# Reading a minibinder interface on FlhE

An isoleucine stands exposed on a strand of the flagellar protein FlhE from Lonsdalea, where a helix and a strand of a 71-residue minibinder come together against it.

Target sequence: MKRFALMLLLAVGLPNAASANKHPVWEGANLLISQKGIAKRSALLHANGSFPKGAILTSVLWRYELLSRNSTGLHASLCIPGQCVRLNGQNGSTEMFAGLSAETPFYLVFHVPGKGALRQPMRVTKYQLIVNYTKK

Starting binder: MTENQLLAIEFLVDMARENPEKREYIRELRARAGDGVLMPYYRPGASETVDDADELIALYDEVERRLRASE

Predicted starting complex, target first:
């Protein structure tokens, strides 16, 4: 009797959790690049939870998306205070921050070199990191 | 799987499709999952840590499954 009642309770409770798994609309990630020579910075990307004490970065995977097809002249960098790494393409990986604390905050910086207005403004619609680290 | 884990899977799938060399890199990450290589996922206003080796392997296996399904 307990096994049948427990199975019924489990069956009733599970569907609601699964139905909450929709893809969120990505808002607030938009960066408009409309002027050459003016850098645009992302929101700060950092851990909101605890890491194992002394967790050390190994690699960072990154991506960003552009709304328009035009990426001509766009320079993208992954930065921490005092150091940036140039990004090639719209996704990739880097080990240039290996050895830093896993709690290191990051931000992205975008610009087009030169002066004046862009003929076709660019819009970064999403940006994301996956940060790998080791406990020791 | 959480919503953030599904987003990380989509990230890795898209990256491997756009950069085939990264598919091998993802396999290397899977092979090291038991060695304490962990994967926090960052996006504005959210982060999540996956620090259990079996969960990491399952995540990377789902990435590979989706890549094979599109071949």

That isoleucine is target I130. In the starting design, the binder's first helix lies across it and nearby target L61 and R63, while the second helix reaches target S59 and S93. The binder's first strand pairs, backbone to backbone, with target L129, V131 and Y133.

All structures and binding changes here are computed from modelled interfaces, and none is measured. Each variant is made from the running best and compared with it.

## 1. L12->F

Is L12->F tolerated without loss of predicted affinity?

Result: No, much of the predicted affinity is lost. Binder L12, in the first helix, rests against target I130, and with phenylalanine there the binder cannot be placed reliably. The larger ring may not fit between helix and target, although no dependable contacts are available to check this. L12 stays.

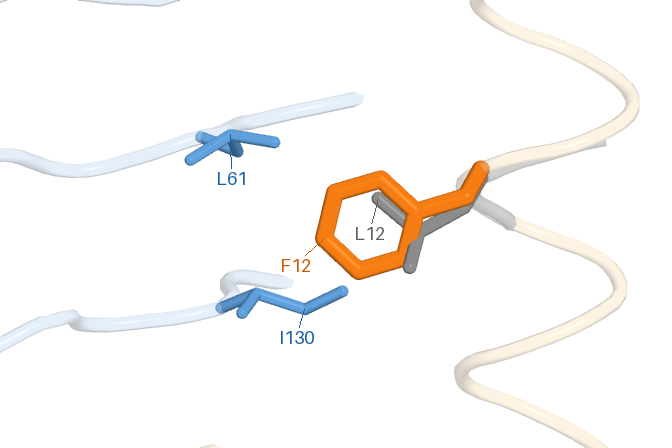
L12->F is overlaid on the earlier pose, with the old side chain gray, the new one orange, and target L61 and I130 blue. Each close-up shows one of several predicted models, with close polar atoms joined by dashes; the text counts only contacts that most of the models share.

## 2. F11->L

Does modelled binding rise after F11->L?

Result: No, it falls steeply. Binder F11 reaches from the first helix to target L61, W62, R63, Q128, L129 and I130. The leucine variant has no trustworthy bound arrangement. Leucine is also hydrophobic, so the ring's breadth and flatness probably matter for covering this patch. F11 stays.

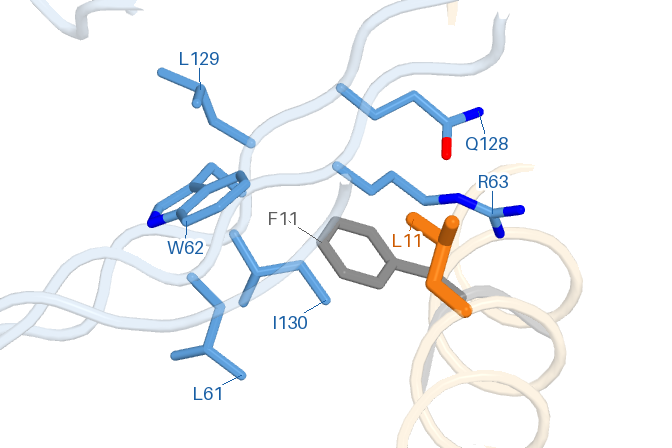
F11->L is overlaid on the earlier pose among target L61, W62, R63 and I130.

## 3. L38->F

Up, down or flat: where does predicted binding go after L38->F?

Result: Up, by a wide margin. In the binder's first strand, both residues make a backbone hydrogen bond with target Y133 and lie against Y133 and K135. Phenylalanine also reaches target P52, and its ring plausibly suits these tyrosine and proline surfaces. Elsewhere, target R63 switches its salt bridge from binder D14 to E18. This variant becomes the running best.

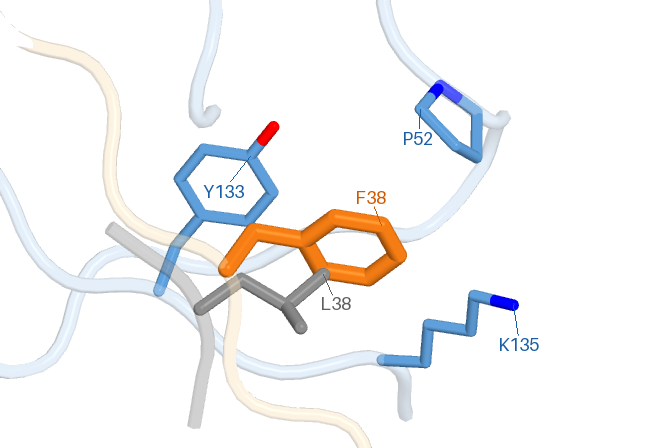
L38->F is shown with target P52, Y133 and K135.

## 4. M15->H

Is M15->H harmful or helpful in the model?

Result: Very harmful, apparently. Binder M15, in the first helix, leans on target L61, whereas the histidine variant yields no convincing complex. A flexible, nonpolar chain can presumably mould itself to that leucine better than a rigid, polar ring can. M15 stays.

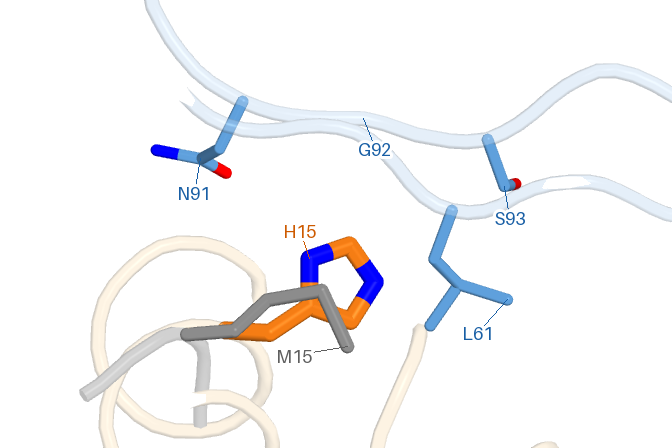
M15->H is shown with target L61, N91, G92 and S93.

## 5. Y41->F

Is the Y41->F variant expected to bind the target worse?

Result: Yes, worse. Binder Y41, in the first strand, touches target Q128 and hydrogen-bonds to it. Phenylalanine lacks the hydroxyl and settles against target I130 instead. The missing polar link is a likely cause, though binder E18 also loses its salt bridge to target R63. Y41 stays.

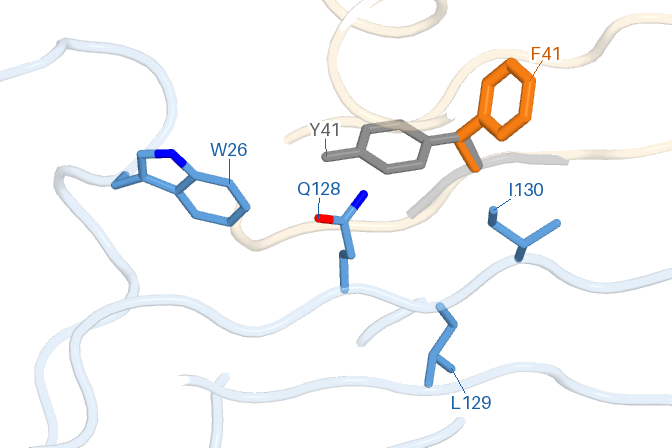
Y41->F is shown with target W26, Q128, L129 and I130.

## 6. E3->S

What would you expect E3->S to do to binding strength, if anything?

Result: Probably weaken it greatly, according to the model. Binder E3, early in the first helix, only grazes target H23 and V25, and serine makes no lasting contact. Binder R43 and P44 also lose touch with target V25 and A29, respectively. These small changes do not readily explain so large a drop. E3 stays.

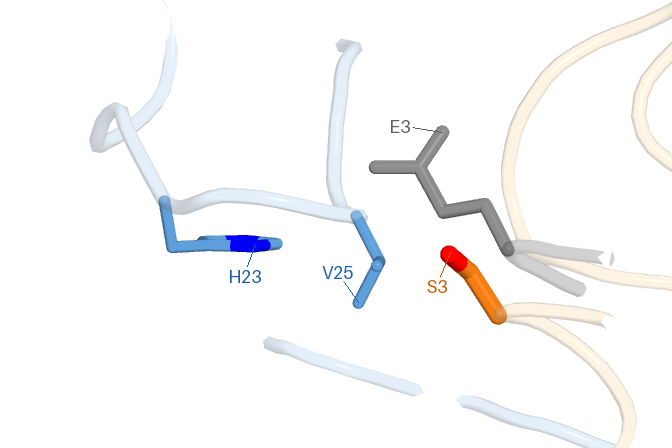
E3->S is shown with target H23 and V25.

## 7. R43->L

Can the binder take R43->L without losing computed affinity?

Result: No, it loses a great deal. Binder R43, in the first strand, lies against target V25 and W26. Leucine keeps both and adds target Q128, so local packing does not account for the result. Distant losses may contribute, including the links from binder E18 to target R63 and from binder N19 to target N91. R43 stays.

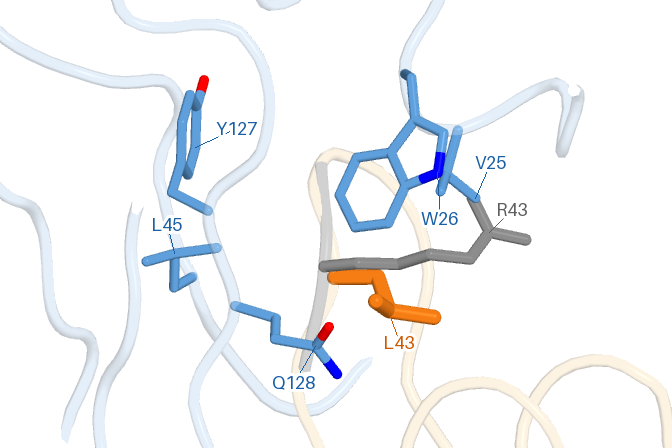
R43->L is shown with target V25, W26 and Q128.

## 8. P40->I

Does predicted binding rise after P40->I?

Result: Yes, it rises sharply. Binder P40, in the first strand, contacts target F51, V131 and Y133. Isoleucine keeps the backbone hydrogen bond with V131 and the packing against Y133, which binder T49 now touches too. Since position 40 gains no new partner, the benefit may lie in the backbone: proline lacks an amide hydrogen and fits poorly into regular strands. This variant, carrying L38->F + P40->I, becomes the running best.

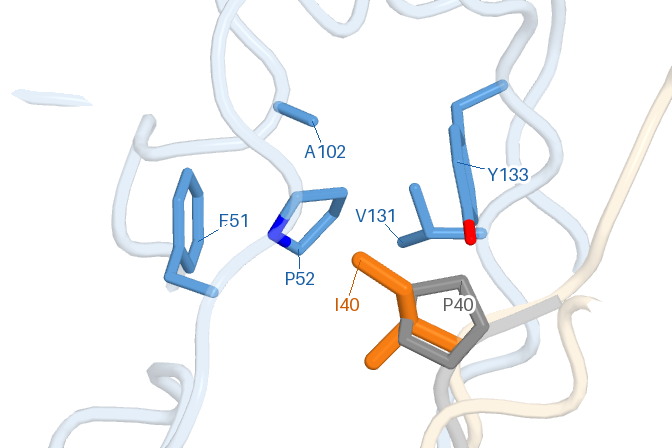
P40->I is shown with target F51, V131 and Y133.

## 9. V50->A

Is computed binding up, down or flat after V50->A?

Result: Flat. Binder V50, in the second strand, merely brushes target Y133, and alanine has no persistent partner. Such a marginal contact seems to contribute little. The running best is unchanged.

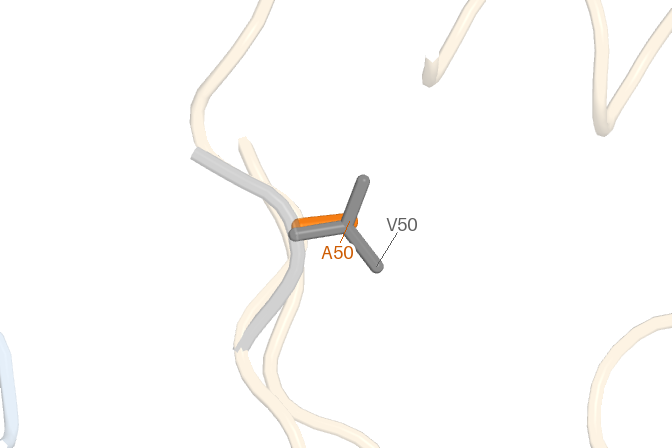
V50->A is shown with no target residue near enough to draw.

## 10. A8->I

Does A8->I harm or help predicted binding?

Result: Neither, apparently. Binder A8, in the first helix, skims target I130, and isoleucine does no more. The extra hydrophobic bulk seems to be accommodated without becoming usefully buried. A8 stays.

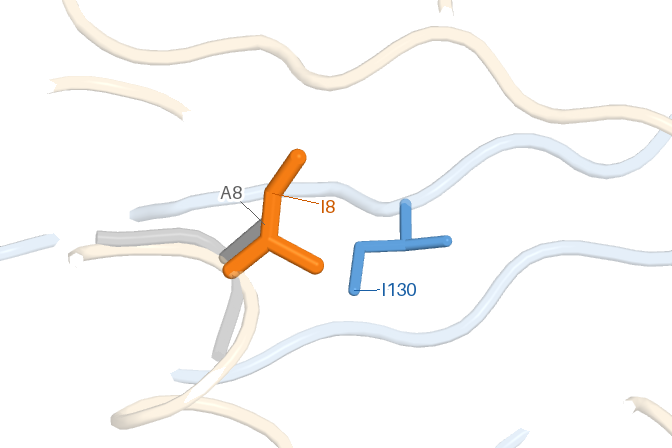
A8->I is shown with target I130.

## 11. M39->R

Is the M39->R variant predicted to bind worse?

Result: Yes, far worse. Binder M39, in the first strand, sits against target I130. Arginine keeps that contact and adds a hydrogen bond to target N132, while binder E18 and N19 lose polar links to target R63 and N91, respectively. Placing a charge beside a hydrophobic residue probably costs more than the new bond repays. M39 stays.

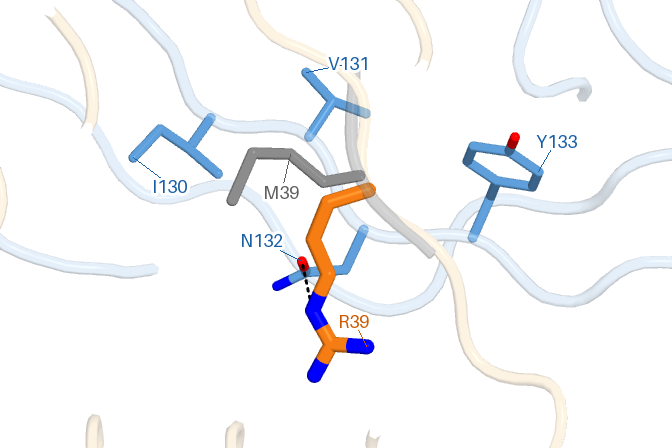
M39->R is shown with target I130, V131, N132 and Y133.

## 12. L29->R

What, if anything, should L29->R do to modelled binding strength?

Result: Probably nothing. Binder L29, in the second helix, touches target L61. Arginine gives this up for glancing contact with target T58, S59 and N132. These polar neighbours may let the charge remain hydrated, and the leucine contact looks dispensable. L29 stays.

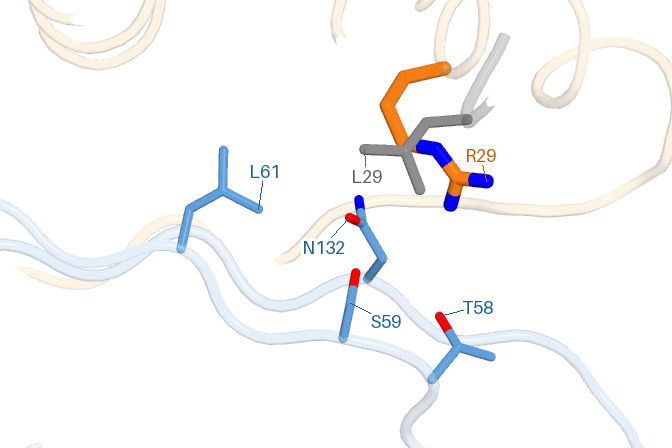
L29->R is shown with target T58, S59, L61 and N132.

## 13. L12->K

Is L12->K tolerated with predicted affinity intact?

Result: No, the predicted loss is large. Lysine still meets target I130, as binder L12 does, but it brings a charge to a nonpolar contact. Binder E18 also cedes its salt bridge with target R63 to binder D14. Taken with L12->F, this suggests that the position needs both moderate size and hydrophobicity. L12 stays.

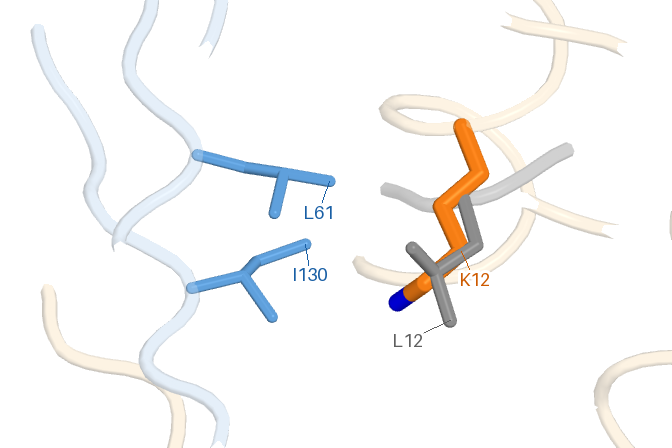
L12->K is shown with target L61 and I130.

## 14. D14->Y

Does computed binding rise with D14->Y?

Result: No, it stays about flat. Binder D14, in the first helix, touches target R63 but sits near the like charge of target E65. Tyrosine removes that repulsion and contacts target R63 and N91, yet binder E18 loses its polar links to those same residues. The gains and losses may cancel. D14 stays.

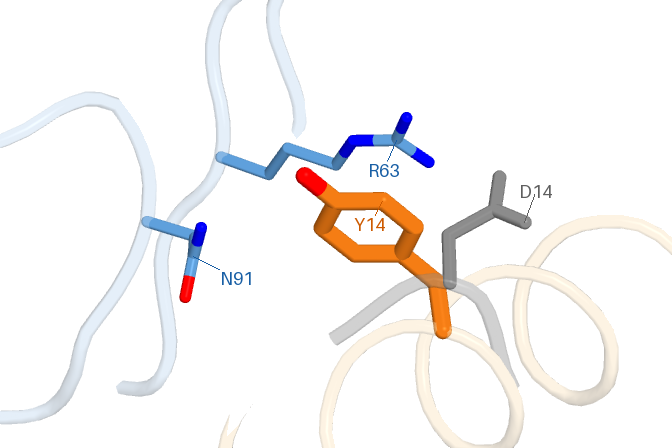
D14->Y is shown with target R63 and N91.

## 15. Y42->V

Up, down or flat: how does modelled binding respond to Y42->V?

Result: Flat. Binder Y42, in the first strand, covers target L45, H46, L129 and V131. Valine retains the packing with L45 and H46 and the backbone hydrogen bond with L129. A smaller side chain well suited to strands seems sufficient while the pairing holds. Y42 stays.

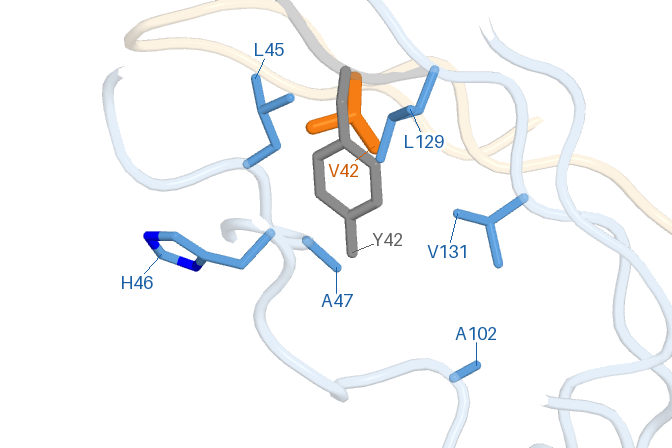
Y42->V is shown with target L45, H46, L129 and V131.

## 16. F38->H

Is F38->H predicted to be harmful or helpful?

Result: Neither, apparently. Like binder F38, histidine lies against target Y133 and bonds to its backbone, though it no longer touches target K135. Given how leucine fares in the starting design, a flat ring beside Y133 may matter more than hydrophobicity alone. F38 stays.

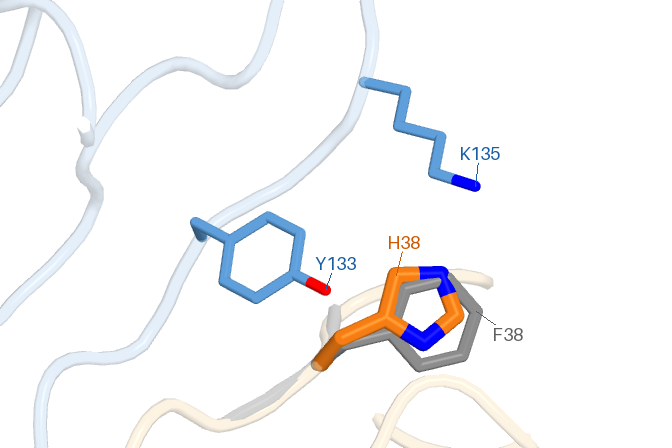
F38->H is shown with target Y133 and K135.

## 17. K22->Q

Does the model have the K22->Q variant binding worse?

Result: No, about equally. Binder K22, in the second helix, hydrogen-bonds to target S93. Glutamine preserves that bond and also touches target G92. A serine can pair with a neutral amide, so the positive charge appears unnecessary. K22 stays.

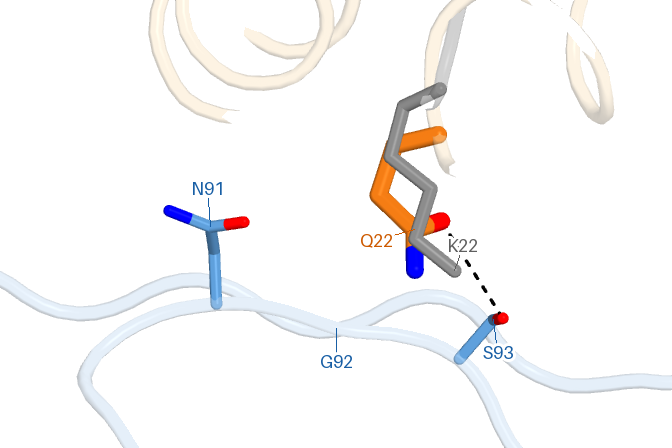
K22->Q is shown with target N91, G92 and S93.

## 18. I40->A

What effect, if any, would you expect from I40->A on binding strength?

Result: Probably none, by the prediction. Alanine keeps the backbone hydrogen bond with target V131 and touches target F51 in place of Y133. That so small a residue matches isoleucine supports the inference that P40->I helps mainly by removing proline. I40 stays.

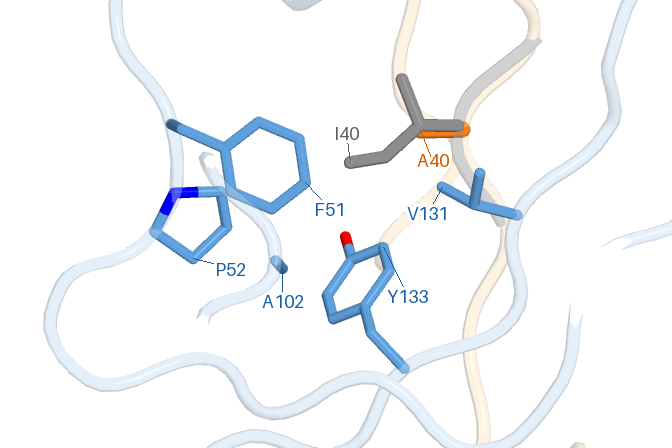
I40->A is shown with target F51, V131 and Y133.

## The overall best design

The best design carries L38->F + P40->I. It ranks far above the start in predicted binding, and its interface is modelled with confidence.

Final sequence: MTENQLLAIEFLVDMARENPEKREYIRELRARAGDGVFMIYYRPGASETVDDADELIALYDEVERRLRASE

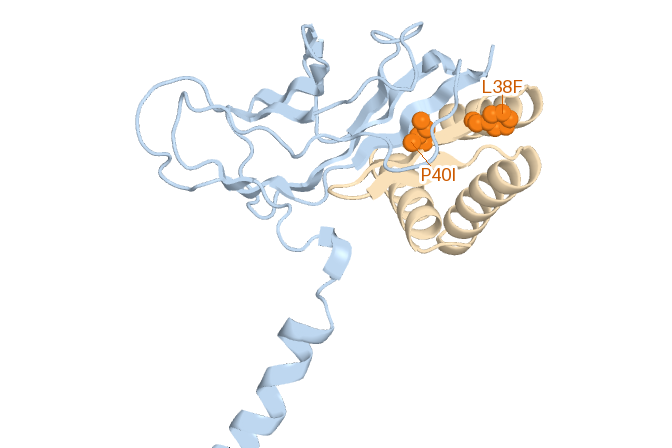
The whole final complex shows the target in pale blue and the binder in pale orange, with the side chains from L38->F + P40->I as orange spheres.

## What FlhE wants from a binder

The predictions favor a binder strand paired along target L129, V131 and Y133. On that strand, they prefer a ring at position 38, either phenylalanine or histidine, and isoleucine or alanine over proline at 40. Position 42 accepts tyrosine or valine, while Y41 does better with its hydroxyl available to target Q128.

They also favor close-fitting nonpolar cover over target L61 and I130, supplied by binder F11, L12, M15 and M39. The changes to avoid here are trading the ring at 11 for leucine, enlarging 12 to phenylalanine, putting histidine at 15, and bringing positive charge to 12 or 39. Binder E3 and R43, near target H23, V25 and W26, are also best kept, although their contacts leave the reason unclear.

Binder positions 8, 14, 22, 29 and 50 each accept the one substitution tried with little predicted effect, which makes them the likelier places to vary while the paired strand and nonpolar patch carry the interface.